Substitutions in a minibinder against immunity protein 61

A tryptophan at the end of a loop marks the site considered here on immunity protein 61 of a polymorphic toxin system, from Microbacteriaceae. The site consists of strands and neighbouring loops, and a 63-residue minibinder meets it with two helices.

Target: MSTAGTRDEDTAALGVVQRVAALATVQSSDEEGLLVSLWDMEMRYTITANDGLFVVQSSDRGTAPWLEMAGEGLPVAARGLLLMLASRVRRNLGYPPIAKALDSAGMLPGVSLEPDVDGLRLRWSENGEPCSAWFPDSIQGRRSAAQFAQIAGRSLDELERSLTSSDGAPLFA

Starting design: SLKEKVLKKVPELFLKPNLQEIKDAKENSGPKEFKKFLKGKLEQFKALYRYLLKREERKEAEQ

Co-folded model of the target and the binder:
Amino acid sequence: MSTAGTRDEDTAALGVVQRVAALATVQSSDEEGLLVSLWDMEMRYTITANDGLFVVQSSDRGTAPWLEMAGEGLPVAARGLLLMLASRVRRNLGYPPIAKALDSAGMLPGVSLEPDVDGLRLRWSENGEPCSAWFPDSIQGRRSAAQFAQIAGRSLDELERSLTSSDGAPLFA
Amino acid sequence: SLKEKVLKKVPELFLKPNLQEIKDAKENSGPKEFKKFLKGKLEQFKALYRYLLKREERKEAEQ
Repeated sequence: MSTAGTRDEDTAALGVVQRVAALATVQSSDEEGLLVSLWDMEMRYTITANDGLFVVQSSDRGTAPWLEMAGEGLPVAARGLLLMLASRVRRNLGYPPIAKALDSAGMLPGVSLEPDVDGLRLRWSENGEPCSAWFPDSIQGRRSAAQFAQIAGRSLDELERSLTSSDGAPLFA
Repeated sequence: SLKEKVLKKVPELFLKPNLQEIKDAKENSGPKEFKKFLKGKLEQFKALYRYLLKREERKEAEQ
């Protein structure tokens, strides 16, 4: 399997996805050709991968899936997926929603969001390495890009901790 | 060509997760609803294709 990160980073990212999916009470299935397949009675989420690009799609069950984002690296796509599961995780744990914090204005320093090819390209740096994600040009895509921009430089582990802490710390407190 | 290289990637990235939903939409929708569904999927396909093509162009420029 081709990825932008190391095999250890990818294994860790999948572990976080599976833990958070369990908290969101979504099922995980092992489907040929899909790196991630999550579903319940209402929603389905998938991640597919080729040549270091990871594509996230989602759907209401019974309707067409739509393209949510493309991440350069599995840890990038995994963060996007965690944000999509955030409200469900928080509700299931009995914790306050973080939607207001996620929809607030402001990007982390060093994050840029620019139009790119029928969508938006978000760029930032981690440990001196360039990182990017792409979001389609739609109302949902723009909202997803804005939300991701608030956490773009933060680790998947920090995001998991924030989703599973009562006050949203460290990222949303 | 870059176009051919990219066209090989899009089915794996985009179509495979959609195959069952496309089949279900064809079987369970009227022709007007199915045409609208297909138009939506085609627009997503084009957007991903164009992004992938630009991505490959950037990679070649960096070599």

All structures and outcomes below are computed predictions, and none has been tested experimentally. Substitutions are always in the binder, target residues are identified as such, and each design is built on the best design so far.

(1) L13R+F37Y. In helix 1, L13 packs against target T48, A49, N50 and V55, and its backbone hydrogen-bonds to target T48. In helix 2, F37 rests on target A64. In predicted binding, the pair is a large step backward from the starting design. No reliable pose emerges. A charged arginine may suit the leucine's partly nonpolar seat poorly, but its effect cannot be separated from that of the tyrosine.

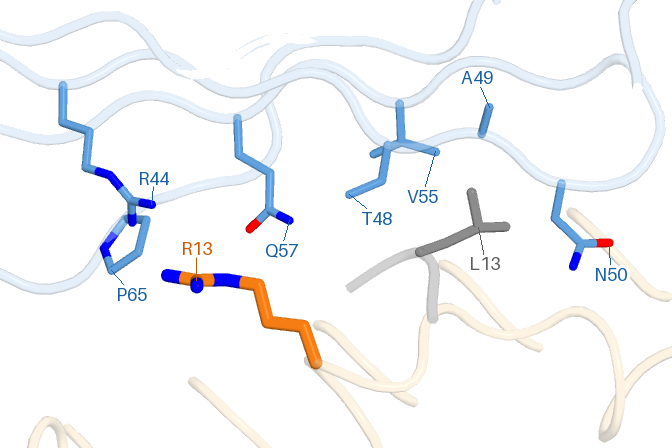
L13R laid onto the earlier pose near target T48, A49, N50 and V55, with the old side chain gray, the new one orange and target residues blue. In every panel, a dashed line is a polar contact in that particular model; the description keeps to bonds found in a majority of the models.

(2) Q44N+R58Q. Both lie in helix 2. Q44 packs on target W66 and hydrogen-bonds to the backbone of target L67, while R58 forms a salt bridge with target D116 and lies against the like-charged target R121. This design is predicted to bind far more loosely than the start. Its placement is uncertain, though shorter reach at 44 and lost charge at 58 are both plausible causes.

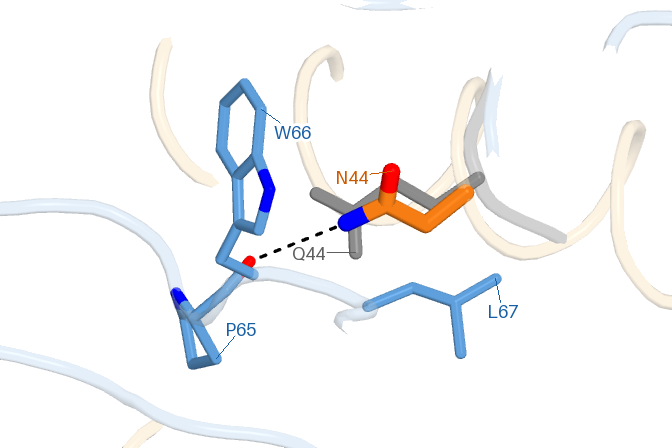
Q44N with target P65, W66 and L67.

(3) K41V. K41, in helix 2, hydrogen-bonds to the backbone of target P65. The substitution is expected to make the binder superior to the start. V41 packs on that proline, and binder F37 gains contact with target T63, although binder E12, F14 and P17 give up some contacts. A compact nonpolar group may suit the proline ring better than a flexible, charged chain. K41V is carried forward.

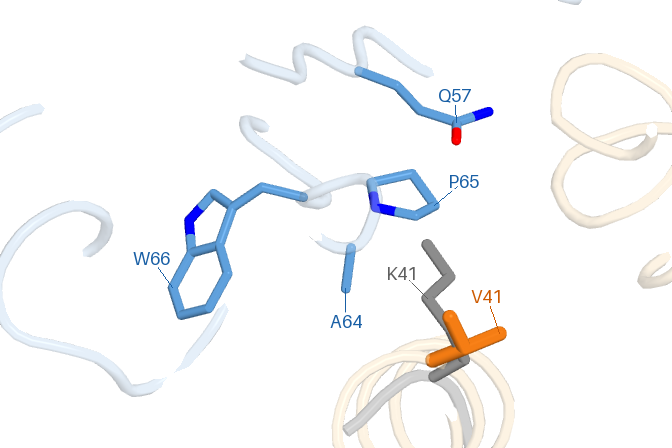
K41V with target Q57, A64, P65 and W66.

(4) L13E+Q44Y. L13 keeps its packing, and its backbone now bonds to target Q57 as well as T48. Q44 lies against target W66 and L67, bonding to the latter's backbone. The pair is predicted to destabilize the complex greatly relative to the best design so far. The binder cannot be placed with confidence. Burying a carboxylate at 13 could be costly, as could fitting a bulky ring at 44.

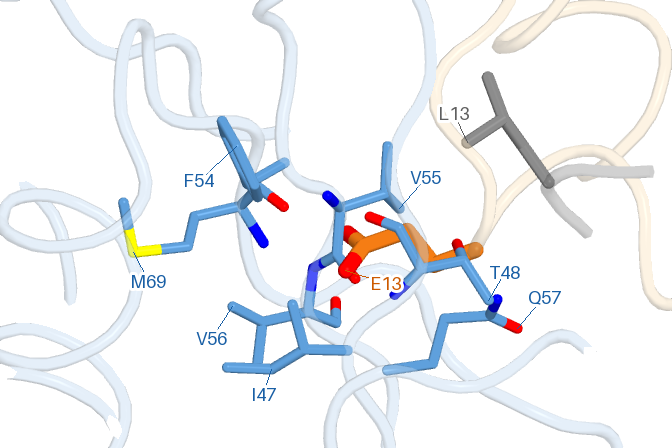
L13E laid onto the earlier pose near target T48, V55 and Q57.

(5) L13V+R58L. L13 sits on target T48, A49, N50 and V55, and R58 pairs with target D116. This form is predicted to perform far worse than the best design so far. The pose shifts. V13 keeps the backbone hydrogen bonds but no longer packs on target T48 or A49, and L58 finds no lasting partner. Nonpolar character alone may be insufficient at 13, although the lost salt bridge could also be responsible.

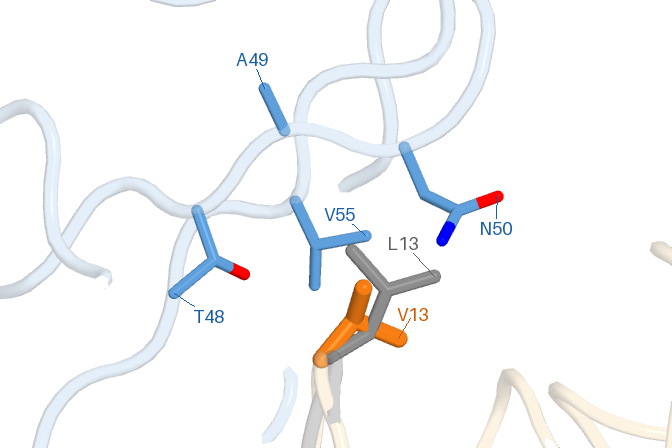
L13V with target T48, A49, N50 and V55.

(6) K54Q+R55L. In helix 2, K54 leans on target V117. R55 packs on target L53, hydrogen-bonds to the backbone of target D51 and forms a salt bridge with target E72. Adding these substitutions to the best design so far greatly loosens its predicted grip. No dependable pose results. Removing positive charges beside an acidic part of the target is a plausible cause, and leucine cannot replace the arginine's polar bonds.

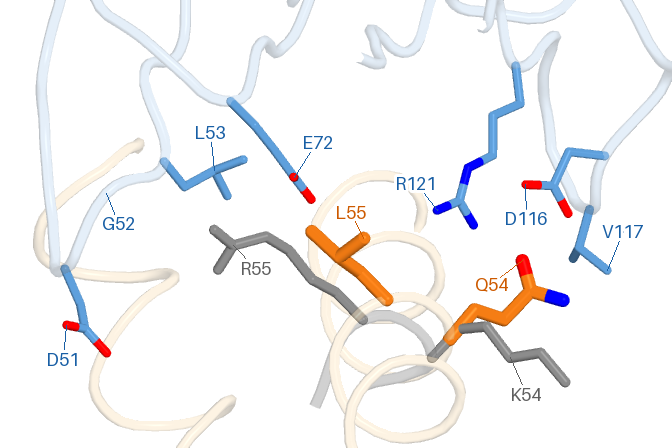
K54Q+R55L with target D51, L53, E72 and V117.

(7) F37S. F37 covers the target loop residues T63 and A64. In computed binding, the substitution is a step backward from the best design so far. S37 only grazes target A64. Binder E21 gains a salt bridge with target R61 and binder I22 reaches target P65, but these apparently do not make up for the ring's broad contact.

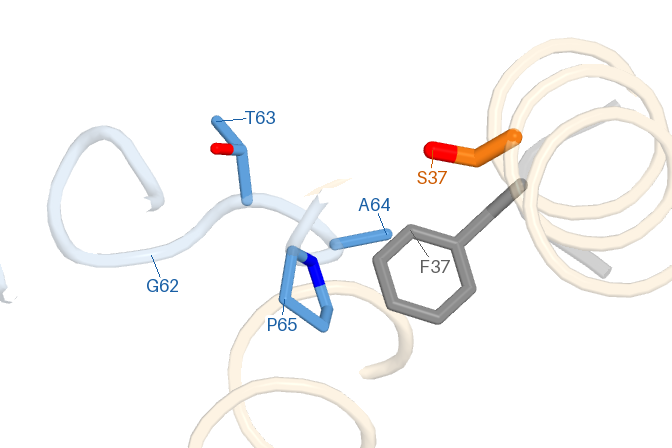
F37S with target G62, T63, A64 and P65.

(8) K9Q+A25Q. In helix 1, K9 packs on target N50 and forms a salt bridge with target D51, whereas A25 has no stable target contact. The resulting binder is predicted to be tighter than the best design so far. Q9 both packs on and hydrogen-bonds to target N50, and Q25 just brushes target G62. Binder K5 takes over the salt bridge to target D51. Amide pairing with little loss of charge pairing may explain the gain, but neither substitution is tested alone. Both are carried forward.

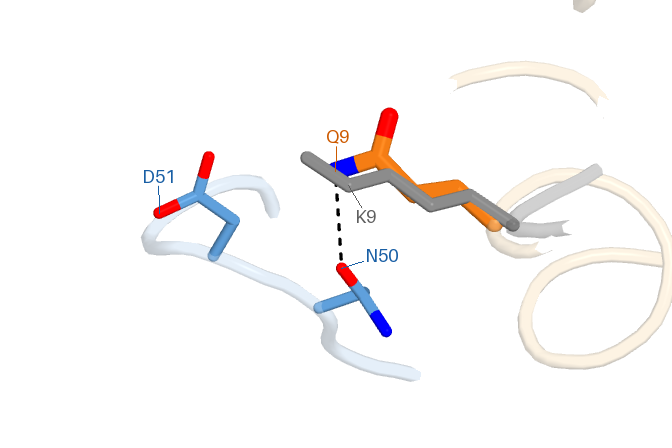
K9Q with target N50 and D51.

(9) L13H. L13 still spans target T48, A49, N50 and V55. The substitution is expected to make the binder far inferior to the best design so far. H13 makes only glancing contact with target G33, T48 and A49, the backbone hydrogen bonds at this position vanish, and binder Q9 loses target N50. This single substitution suggests that a flat, polar ring cannot fill the leucine's seat, and that neighbouring contacts depend on that fit.

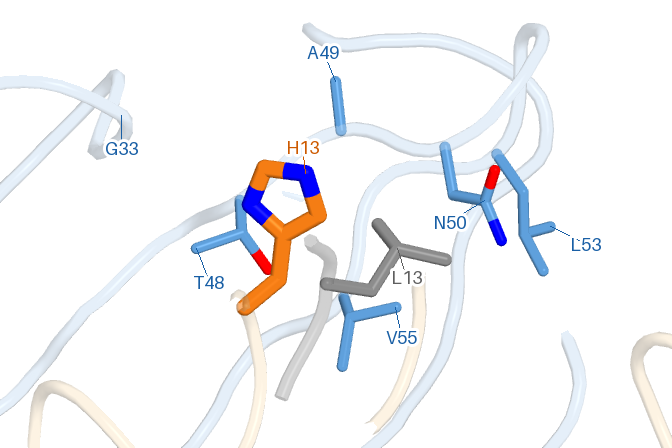
L13H with target G33, T48, A49, N50 and V55.

(10) P17E+F37N. P17, in helix 1, packs on target L34 and T48 and accepts a backbone hydrogen bond from target R44. F37 covers target T63, A64 and P65. Relative to the best design so far, the pair strongly destabilizes the modelled complex. The pose is unresolved. Each substitution trades a nonpolar ring for a polar group, so lost packing at either place may contribute.

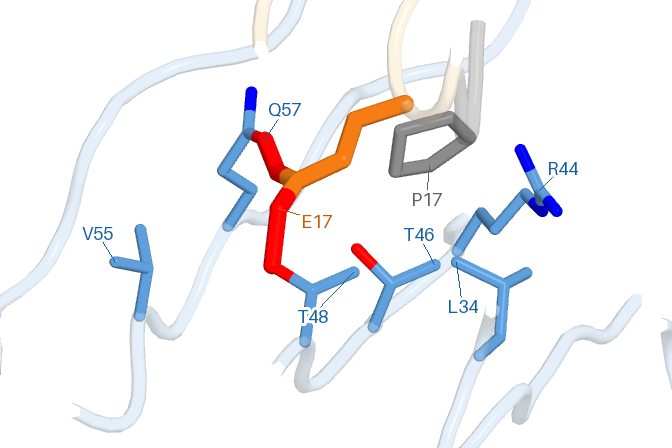
P17E with target L34, R44, T46 and T48.

(11) F14L+K36E. F14, in helix 1, packs against target Q57, P65 and L67, while K36, in helix 2, has no persistent target contact. This form is predicted to perform worse than the best design so far. L14 packs on target Q57 and bonds to it through the backbone, but misses target P65 and L67. E36 also stays clear of the target. Leucine is probably too small to span the patch, though an effect of the charge reversal is not excluded.

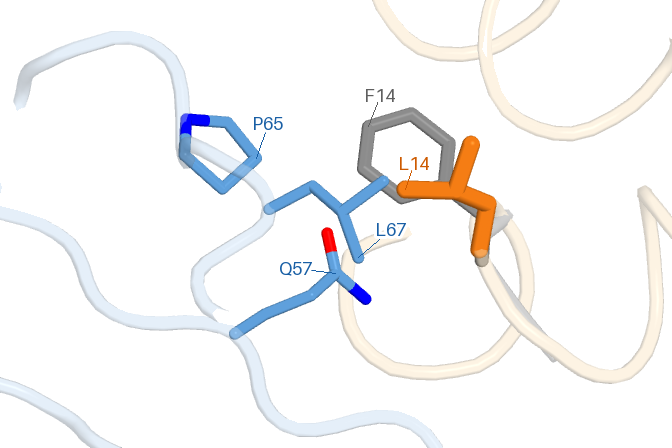
F14L with target Q57, P65 and L67.

(12) P17N. P17 rests on target L34 and T48, with its backbone bonded to target R44. Introducing this substitution into the best design so far is predicted to loosen its grip substantially. N17 keeps target L34 and R44 and adds a hydrogen bond to target T46. However, it leaves target T48, and binder F14 loses target L67. Proline's packing and its restraint of the backbone appear to be worth more than the added bond.

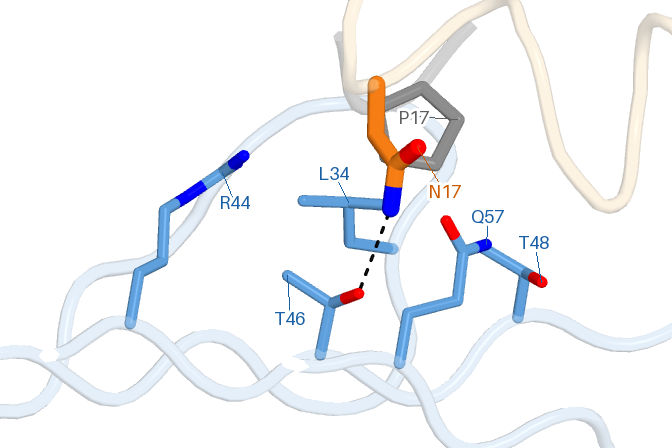
P17N with target L34, R44, T46 and T48.

(13) L13S+E21Y. L13 fills its seat around target T48 and V55, whereas E21, also in helix 1, scarcely meets target G62. In predicted binding, the pair falls far behind the best design so far. S13 hydrogen-bonds to target N50 and keeps the backbone bond to target T48, but the packing is gone. Y21 packs on target S59, T63 and P65 and bonds to the backbone of target D60 and T63. These additions may fail to offset the missing leucine, and the tyrosine's own effect is unknown.

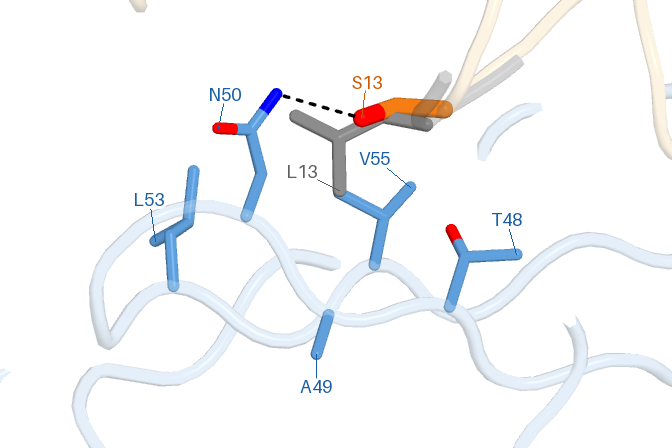
L13S with target T48, A49, N50, L53 and V55.

(14) Q44S+R50I. Q44 contacts target W66 and the backbone of target L67. R50, also in helix 2, packs on target V117 and forms a salt bridge with target D118. The prediction is a much looser binder than the best design so far. S44 bonds to the backbone of target P65 instead and leaves the tryptophan, while I50 retains only target V117. Either the shorter reach or the lost charge pairing could account for this.

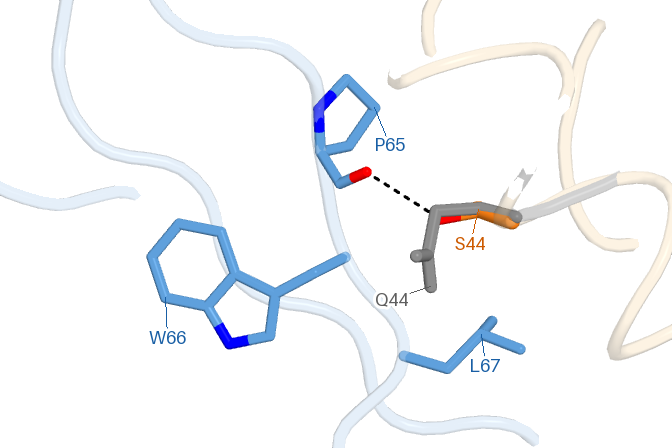
Q44S with target P65, W66 and L67.

(15) N18S+R58H. N18, in helix 1, hydrogen-bonds to target Q57 and packs on target P65. R58 pairs with target D116 and lies against target R121. The pair is expected to leave the binder inferior to the best design so far. Neither new residue holds a steady contact, and binder L15 replaces binder L13 in backbone bonding to target Q57. Both side chains are probably too short, and histidine is also mostly uncharged.

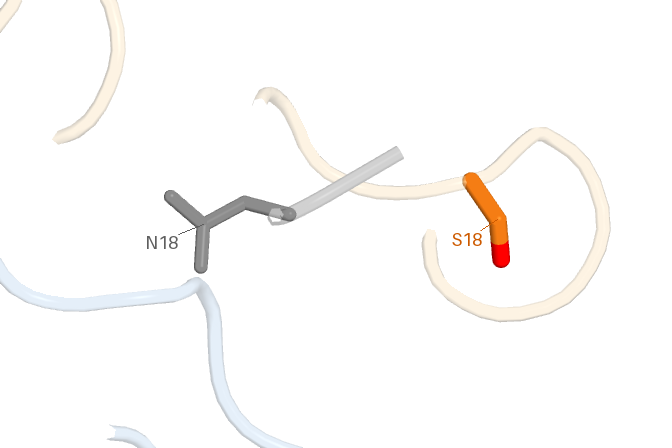
N18S with the old binder laid onto the new pose and no target residue close enough to be drawn.

(16) A47I+L52V. In helix 2, A47 hardly reaches target L67 and W134, and L52 packs on target L53. The pair is predicted to stabilize the complex relative to the best design so far. I47 packs on target L67 and W134, V52 draws back from target L53, and binder L48 gains target V55, although binder K5 loses its salt bridge. Filling a nonpolar gap at 47 is a likely reason, but the valine may contribute. Both are carried forward.

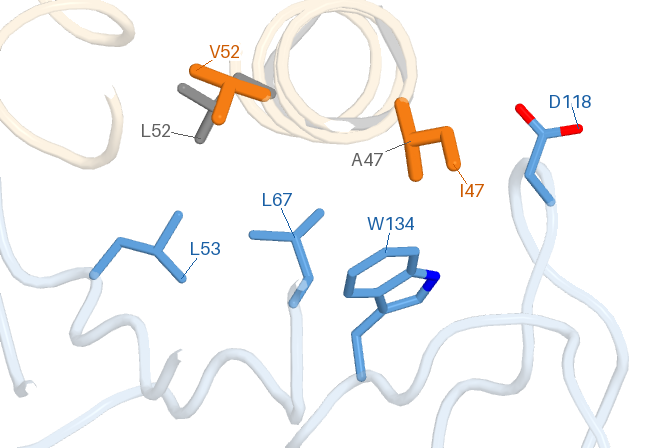
A47I+L52V with target L53, L67 and W134.

The best overall is design 16, which carries K9Q+A25Q+K41V+A47I+L52V. It has a confidently modelled interface and is predicted to bind far better than the start.

Final design: SLKEKVLKQVPELFLKPNLQEIKDQKENSGPKEFKKFLKGVLEQFKILYRYVLKREERKEAEQ

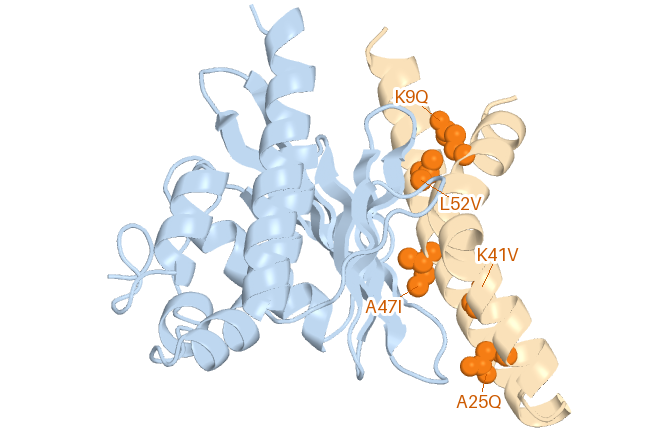
The whole final complex, with the target pale blue, the binder pale orange and side chains that differ from the start as orange spheres.

The predictions favor close nonpolar packing bordered by polar contacts. On binder helix 1, they favor leucine at 13 against target T48, A49, N50 and V55, and proline at 17 against target L34 and T48. On helix 2, they favor a large ring at 37 and a compact nonpolar residue at 41 against the target T63–P65 loop. Single substitutions support these four choices.

Paired substitutions suggest, less firmly, phenylalanine at binder position 14 and isoleucine at 47 around target L67. They also point to amides at binder positions 9, 18 and 44, facing target N50, Q57 and the L67 backbone respectively, and to arginines at 50, 55 and 58, facing target D118, E72 and D116. Binder Y51 packs on target L53 and W134 but is never varied. The predictions disfavor polar or smaller residues at 13, 17 and 37, removal of helix 2's positive charges near the target's acidic residues, and giving up established packing for an extra hydrogen bond.